# Tuning a nanobody against Bgt-51729

The target, Bgt-51729 from Blumeria graminis: MKFLGAASTGAITSLLLLVPAALGTQVYTCYRSQPLSKALIDDLARYATADQVYENDPGYGDRQVHKTHRFSKNKDATGSVDYLIQIVGPQNTIMVFEYSSHSWLECPLS

The starting nanobody: QVQLQESGGGLVQPGGSLRLSCAASGTSLSMYLMGWYRQAPGKERELVASIENRGSKHYAESVEGRFTISRDNVKNTLYLQMNSLKPEDTAMYYCRDLDSESWGQGTQVTVSS

Modelled complex:
């Protein structure tokens, strides 16, 4: 005799994970790491400077990258993750990137 | 979970100095990305200084040259050395673990003649 009802426990867990995102809290969603809150990124972006805009940065030459800030966070027992904040374009739009697989991958705001 | 407790605030005259301390504890504590915030009456909370896992330090323009952030990873303690204090530095000062986004309770700094 098998208990078929026990298999549905996972669906409840999935619904709980979606509720915080549905409350309109904005985050930058990265490829391998936990989302970064918009509030944290806004604070760190205030440190951005023009002195560290490099040719190997994403969008160099294509976008108007005015300023950058680089920082690291603890990911887990395997180490830290490096991030790049760019201030770009005529409206000073913030873009965020995670360093993964030897390149900067964009973390879209949602 | 990370717990943070600030101390070292107080009343000081303009031009004076204070050293704030923040004792950190908890599971998964790394001290990798730590910061000091302040909130003056009627103003938004602002990031004043931060320190990264490799030791890089960053400051708000209003305090650069006067404040120094540092950390002792053996004691799990974050410091803010505040020199040449001005009345506009009067605020509640908060320690924050920027990795976990955890906040301390705050310590009051009052600069007045």
């Amino acid at each position: 005799m098998k208990f078929l009802g026990a298999a549905s426990t996972g669906a409840i867990t999935s619904l709980l994970l979606l509720v915080p995102a549905a409350l309109g809290t904005q985050v930058y969603t990265c490829y391998r790491s936990q989302p970064l809150s918009k509030a944290l990124i806004d604070d760190l972006a205030r440190y951005a400077t023009a002195d560290q805009v490099y040719e190997n940065d994403p969008g160099y030459g294509d976008r108007q990258v005015h300023k950058t800030h680089r920082f690291s966070k603890n990911k887990d027992a395997t180490g830290s993750v490096d991030y790049l904040i760019q201030i770009v374009g005529p409206q000073n739009t913030i873009m965020v990137f995670e360093y993964s697989s030897h390149s900067w991958l964009e973390c879209p705001l949602s | 979970q990370v717990q943070l407790q600030e101390s070292g605030g107080g009343l000081v005259q303009p031009g004076g100095s204070l050293r704030l301390s923040c004792a950190a504890s908890g599971t998964s504590l790394s001290m990798y990305l730590m910061g000091w915030y302040r909130q003056a009456p009627g103003k938004e909370r602002e990031l004043v200084a931060s320190i990264e896992n490799r030791g890089s330090k960053h400051y708000a323009e209003s305090v650069e040259g006067r404040f120094t952030i540092s950390r002792d990873n053996v004691k799990n303690t974050l410091y803010l050395q505040m020199n040449s204090l001005k009345p506009e530095d009067t605020a509640m000062y908060y320690c924050r673990d920027l990795d976990s986004e955890s906040w301390g309770q705050g310590t009051q700094v009052t600069v007045s003649s």

The target site has a helical side, with Leu40, Asp43, Leu44 and Tyr47, and a strand side, including His69, Phe71, Ser72, Lys73, Asn74 and Ser80. Numbering runs sequentially along each chain, without an antibody scheme.

Every structure and effect here comes from computation, not measurement. Each step changes the nanobody and compares it with the parent sequence, the best design up to that point.

## Step 1

Do Tyr32 to Ser in CDR1 and Asp99 to Glu in CDR3 give tighter, looser or the same binding?

Result: About the same in the prediction, so neither is kept. Ser32 gives up most of tyrosine's packing on target Asn74 and Ser80. Glu99 still rests against target Lys73 but loses aspartate's hydrogen bonds. New ones from binder Met31 and Asn53 to target Asn74 may compensate.

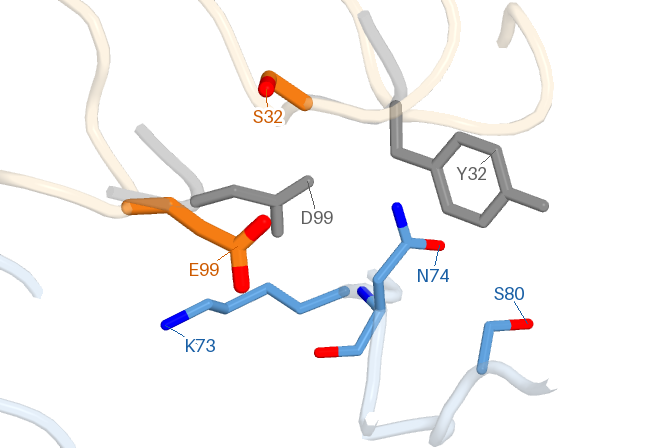
Tyr32 to Ser and Asp99 to Glu near Lys73, Asn74 and Ser80, with old side chains gray, new ones orange and target residues blue. Here and below, any dashes link polar atoms that lie close in one sampled model; the discussion ignores those that don't recur across predictions.

## Step 2

Does Leu33 to Phe in CDR1 sacrifice binding strength?

Result: No, predicted strength improves, and Phe33 joins the parent sequence. Leucine only grazes the target's strand, whereas phenylalanine packs against target Leu44, Phe71 and Lys73. The larger ring probably fills a hydrophobic gap between helix and strand.

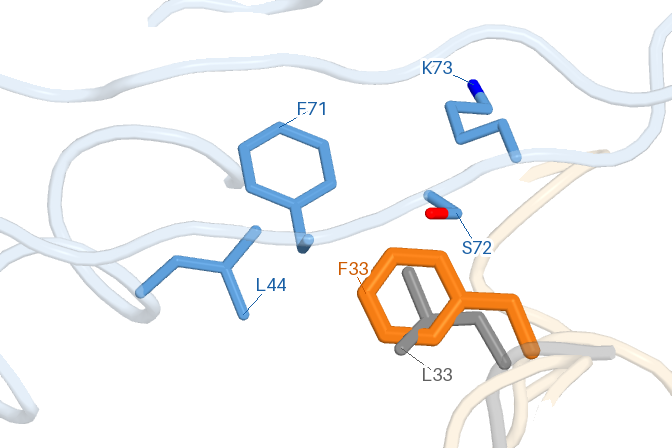
Leu33 to Phe beside target Leu44, Phe71, Ser72 and Lys73.

## Step 3

How do Asp99 to Glu and Glu101 to Asn, both in CDR3, affect complex formation?

Result: It is predicted to be strongly disfavoured, and both are dropped. In the parent sequence, Asp99 lies against target Lys73 and Glu101 hydrogen-bonds to target Ser37. The variant has no reliable placement, and the two changes' effects cannot be separated.

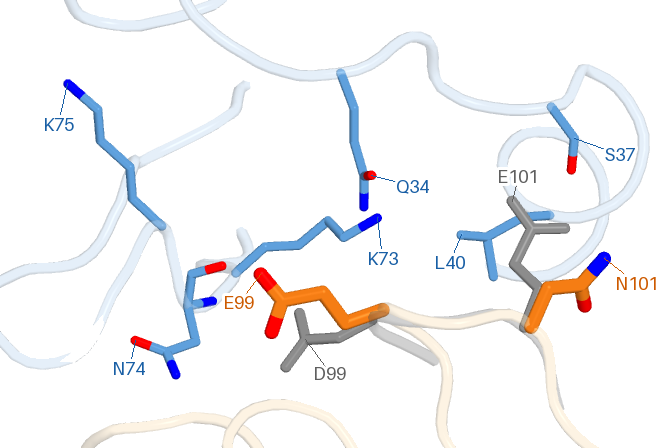
Asp99 to Glu and Glu101 to Asn, overlaid on the parent pose near target Ser37 and Lys73.

## Step 4

What is the verdict on Glu52 to Ile in CDR2: tighter, looser or the same?

Result: Much looser, as modelled, so Glu52 stays. Glutamate packs on target Phe71, which might seem to invite a hydrophobic replacement, yet isoleucine yields no convincing complex. Its branched shape or lack of a polar tip may be responsible.

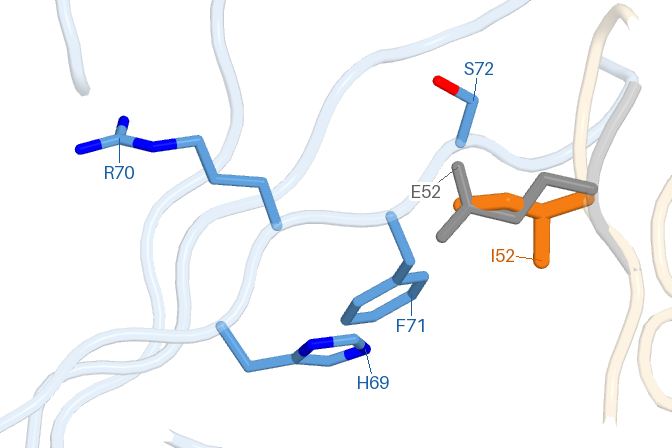
Glu52 to Ile, overlaid on the parent pose near target Phe71 and Ser72.

## Step 5

Does Tyr32 to Arg in CDR1 cost binding strength?

Result: No, computed strength rises, and Arg32 is carried forward. Arginine hardly reaches target Asn74, where tyrosine packed, so the benefit looks indirect. Binder Asn53 and His58 gain hydrogen bonds to target Ser72 and Tyr47, respectively, although binder Arg96 loses a salt bridge to target Asp43.

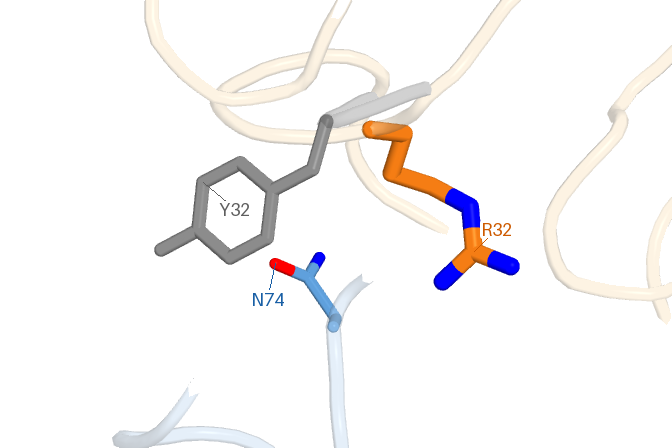
Tyr32 to Arg beside target Asn74.

## Step 6

What does Glu52 to Asp in CDR2 do to complex formation?

Result: It is predicted to be disfavoured, and the change is discarded. Aspartate retains glutamate's hydrogen bond to the backbone of target Ser72 but loses the packing on target Phe71. Binder Asp99 also loses its salt bridge to target Lys73. With charge unchanged, side-chain length appears to matter.

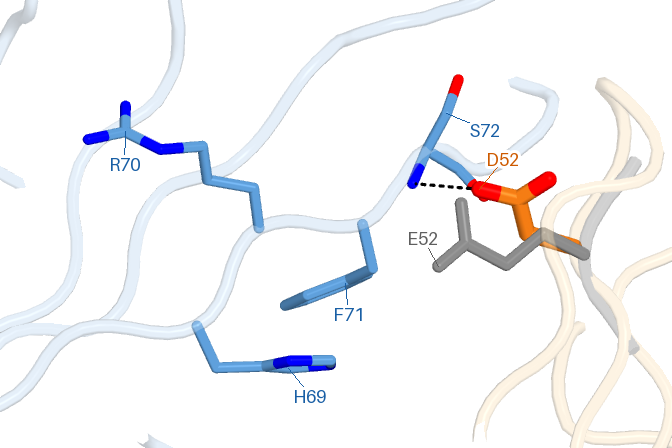
Glu52 to Asp beside target Phe71 and Ser72.

## Step 7

Is binding tighter, looser or the same with Glu52 to Leu in CDR2?

Result: Far looser in the prediction, so Glu52 remains. No dependable pose emerges. Leucine could offer carbon to target Phe71, but its side chain cannot hydrogen-bond to the backbone of target Ser72. Together with isoleucine and aspartate, this suggests a need for both reach and a polar end.

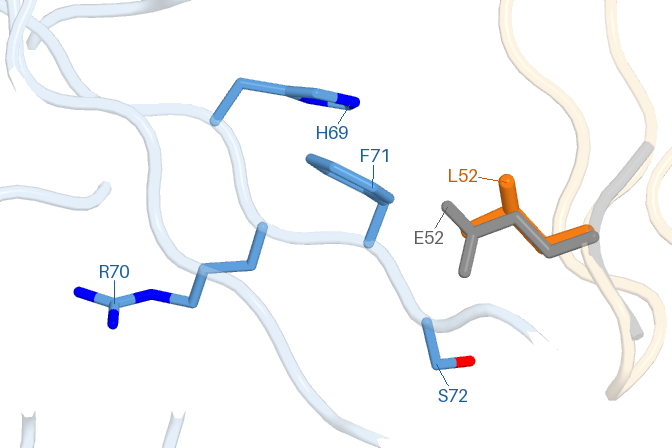
Leu52 replacing Glu, overlaid on the parent pose near target Phe71 and Ser72.

## Step 8

Does Leu98 to Gln in CDR3 give up binding strength?

Result: Yes, modelled strength falls sharply, and Leu98 stays. Leucine packs on target Leu40 while its backbone hydrogen-bonds to target Lys73. With glutamine the binder finds no settled position, plausibly because a polar amide suits that greasy contact poorly.

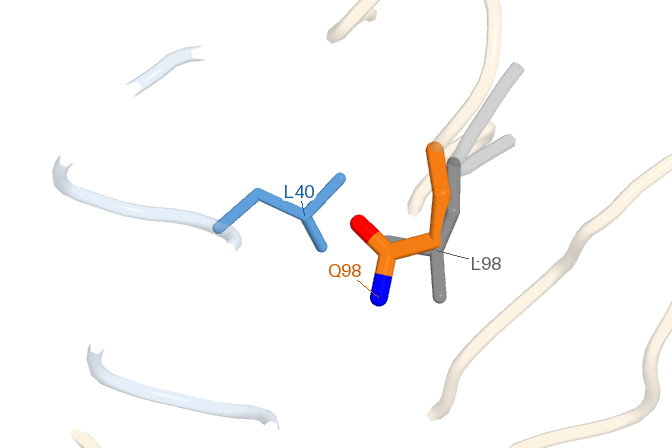
Leu98 to Gln beside target Leu40.

## Step 9

How does complex formation respond to Asn53 to Glu and Tyr59 to Ser, both in CDR2?

Result: It is predicted to be favoured, and both enter the parent sequence. Asn53 hydrogen-bonds to target Ser72 and Asn74. Glu53 instead packs on target Lys73 and Asn74, forming a salt bridge with the first and a hydrogen bond to the second's backbone. Either residue at binder position 59 just brushes target Tyr47.

Some contacts go, including binder Phe33 with target Phe71 and binder Glu101 with target Ser37. The new charge pair is a plausible source of the gain, but neither change is tested alone.

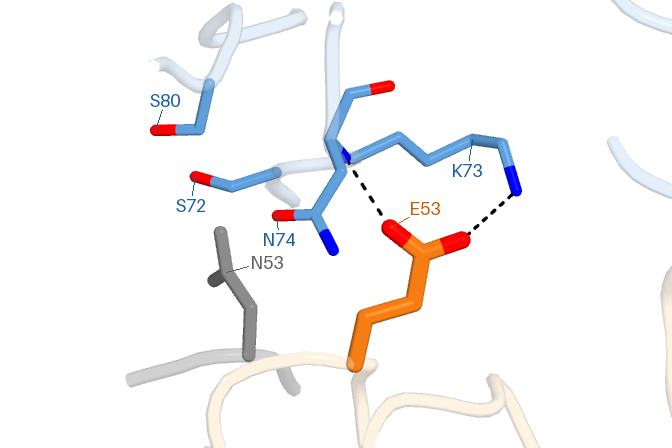
Asn53 to Glu near target Ser72, Lys73, Asn74 and Ser80.

## Step 10

Tighter, looser or the same: what follows from Glu52 to Asp and Ser59 to Tyr in CDR2?

Result: Much looser by prediction, and neither is kept. Asp52 scarcely reaches target Phe71 and Ser72, while Tyr59 remains peripheral. Binder Glu53 and Asp99 both lose their salt bridges to target Lys73, which likely outweighs a few gains elsewhere. Step 6 makes Asp52 a suspect, though Tyr59 may contribute.

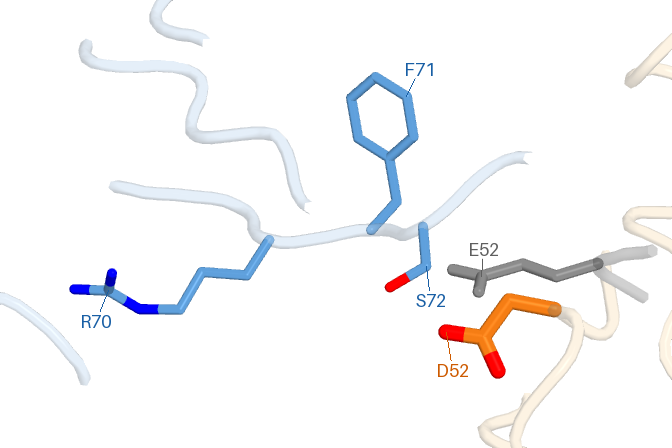
Glu52 to Asp near target Arg70, Phe71 and Ser72.

## Step 11

Is binding strength sacrificed by Asp99 to Gly in CDR3?

Result: Yes, the predicted loss is large, so Asp99 stays. Aspartate forms a salt bridge with target Lys73, whereas glycine makes no lasting contact. Losing that charge pair is the simplest explanation, and glycine may also make the loop floppier.

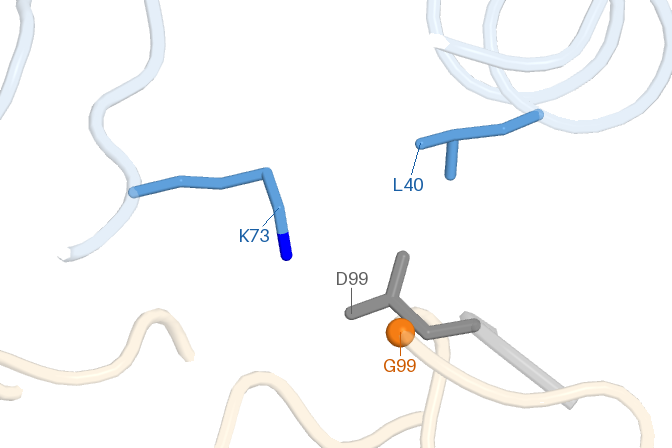
Asp99 to Gly near target Leu40 and Lys73.

## Step 12

What is the outcome of Arg32 to Ser in CDR1 for complex formation?

Result: It is predicted to be essentially unaffected, and the parent sequence keeps Arg32. Neither residue holds a contact with the target, suggesting that arginine's charge is not needed here.

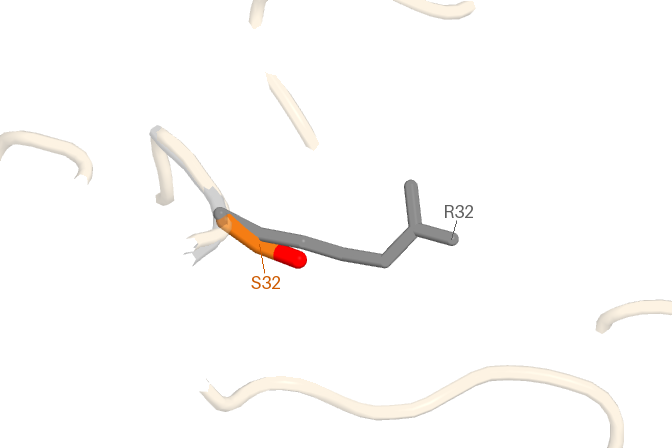
Arg32 to Ser, with no target residue close enough to draw.

## Step 13

Does Leu98 to Lys in CDR3 leave binding tighter, looser or the same?

Result: Far looser, as computed, and the change is dropped. No credible complex forms once lysine replaces the leucine that packs on target Leu40. As with glutamine, a polar end, here charged, probably fits this hydrophobic spot badly.

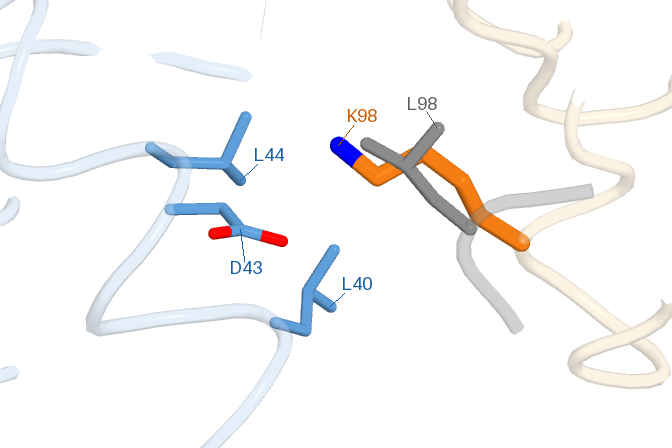
Leu98 to Lys, overlaid on the parent pose near target Leu40, Asp43 and Leu44.

## Step 14

Does Ser30 to Asp in CDR1 weaken binding?

Result: No, predicted strength is roughly preserved, and Ser30 is retained. Neither side chain engages the target consistently, so the added charge presumably has no partner.

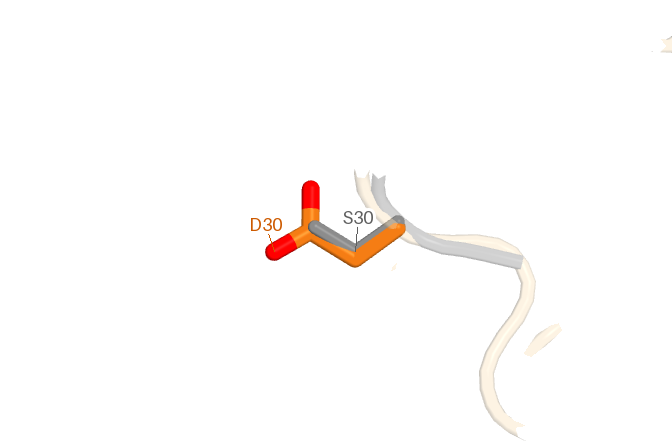
Ser30 to Asp, with no target residue within drawing range.

## Step 15

What happens to complex formation with Arg54 to Thr and His58 to Leu in CDR2?

Result: It is predicted to be heavily disfavoured, and both are discarded. Arg54 hydrogen-bonds to target Asn74 and packs on target Ser80, while His58 sits against target Tyr47 and His69. The variant cannot be placed reliably, and either replacement, or both, could be the cause.

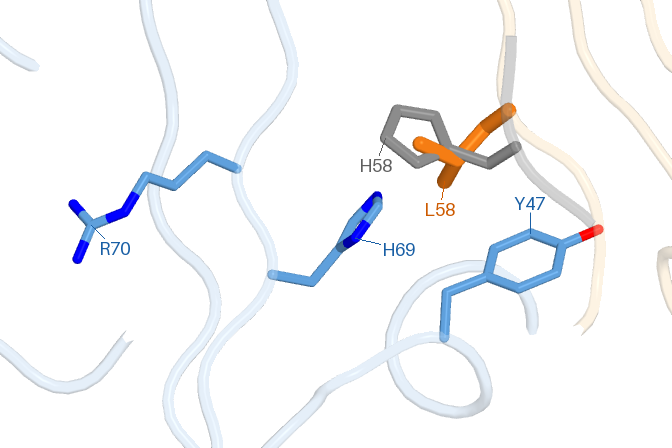
His58 to Leu near target Tyr47, His69 and Arg70.

## Step 16

What is the verdict on Leu98 to Phe in CDR3: tighter, looser or the same?

Result: Looser in the model, so Leu98 remains. Phenylalanine still packs on target Leu40, and binder Arg54 gains a hydrogen bond to target Ser80, so the contacts do not explain the decline. It is milder than with glutamine or lysine, suggesting that hydrophobicity helps but leucine's shape fits better.

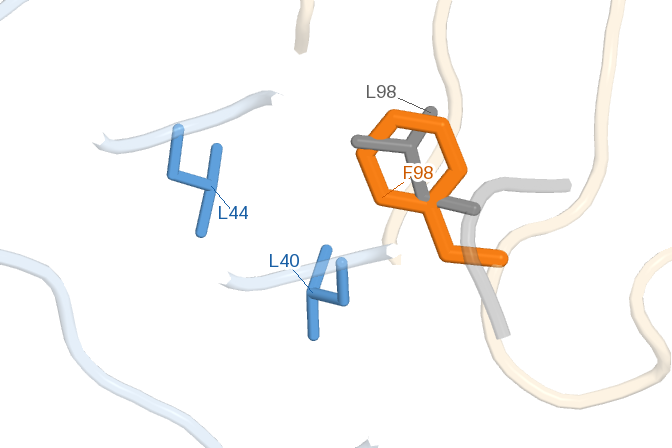
Leu98 to Phe beside target Leu40 and Leu44.

## Step 17

Do Ser50 to Arg and Glu52 to Phe in CDR2 sacrifice binding strength?

Result: Yes, predicted strength drops steeply, and neither is kept. Ser50 packs on and hydrogen-bonds to target Tyr47, while Glu52 engages target Phe71 and Ser72. The bulkier pair gives no trustworthy pose. Crowding or the loss of glutamate's polar tip could explain it, but their shares are unknown.

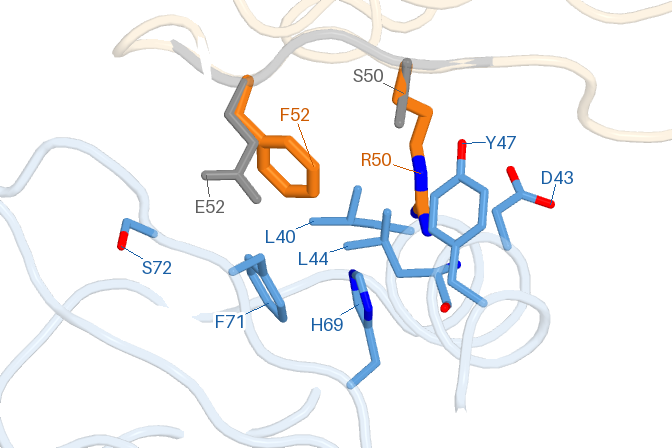
Ser50 to Arg and Glu52 to Phe, overlaid on the parent pose near target Tyr47, Phe71 and Ser72.

## What the target wants

The best design comes from step 9: QVQLQESGGGLVQPGGSLRLSCAASGTSLSMRFMGWYRQAPGKERELVASIEERGSKHSAESVEGRFTISRDNVKNTLYLQMNSLKPEDTAMYYCRDLDSESWGQGTQVTVSS

It carries Tyr32 to Arg, Leu33 to Phe, Asn53 to Glu and Tyr59 to Ser. Its predicted binding is far better than the starting nanobody's, with moderate confidence in the modelled interface.

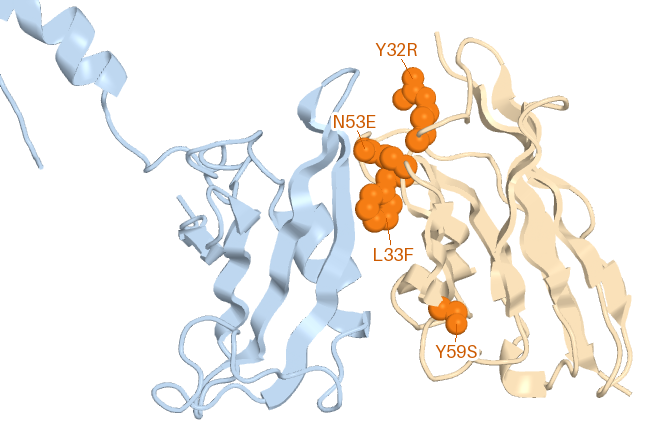
The final complex, with the target pale blue, the binder pale orange and the changed side chains as orange spheres.

The predictions favor hydrophobic packing on the helical side, with binder Phe33 against target Leu44 and binder Leu98 against target Leu40. On the strand side they favor acids: binder Glu53 and Asp99 pair with target Lys73, and Glu52 reaches both target Phe71 and the Ser72 backbone.

Binder Tyr37 and Leu47 meet target Asp43, Ser50 and His58 flank target Tyr47, and Arg54 contacts target Asn74, although none is tested individually. Binder positions 30 and 32 look tolerant in the final design.

The predictions argue against shortening Glu52 or making it hydrophobic, putting a polar or aromatic residue in place of Leu98, and stripping the side chain from Asp99.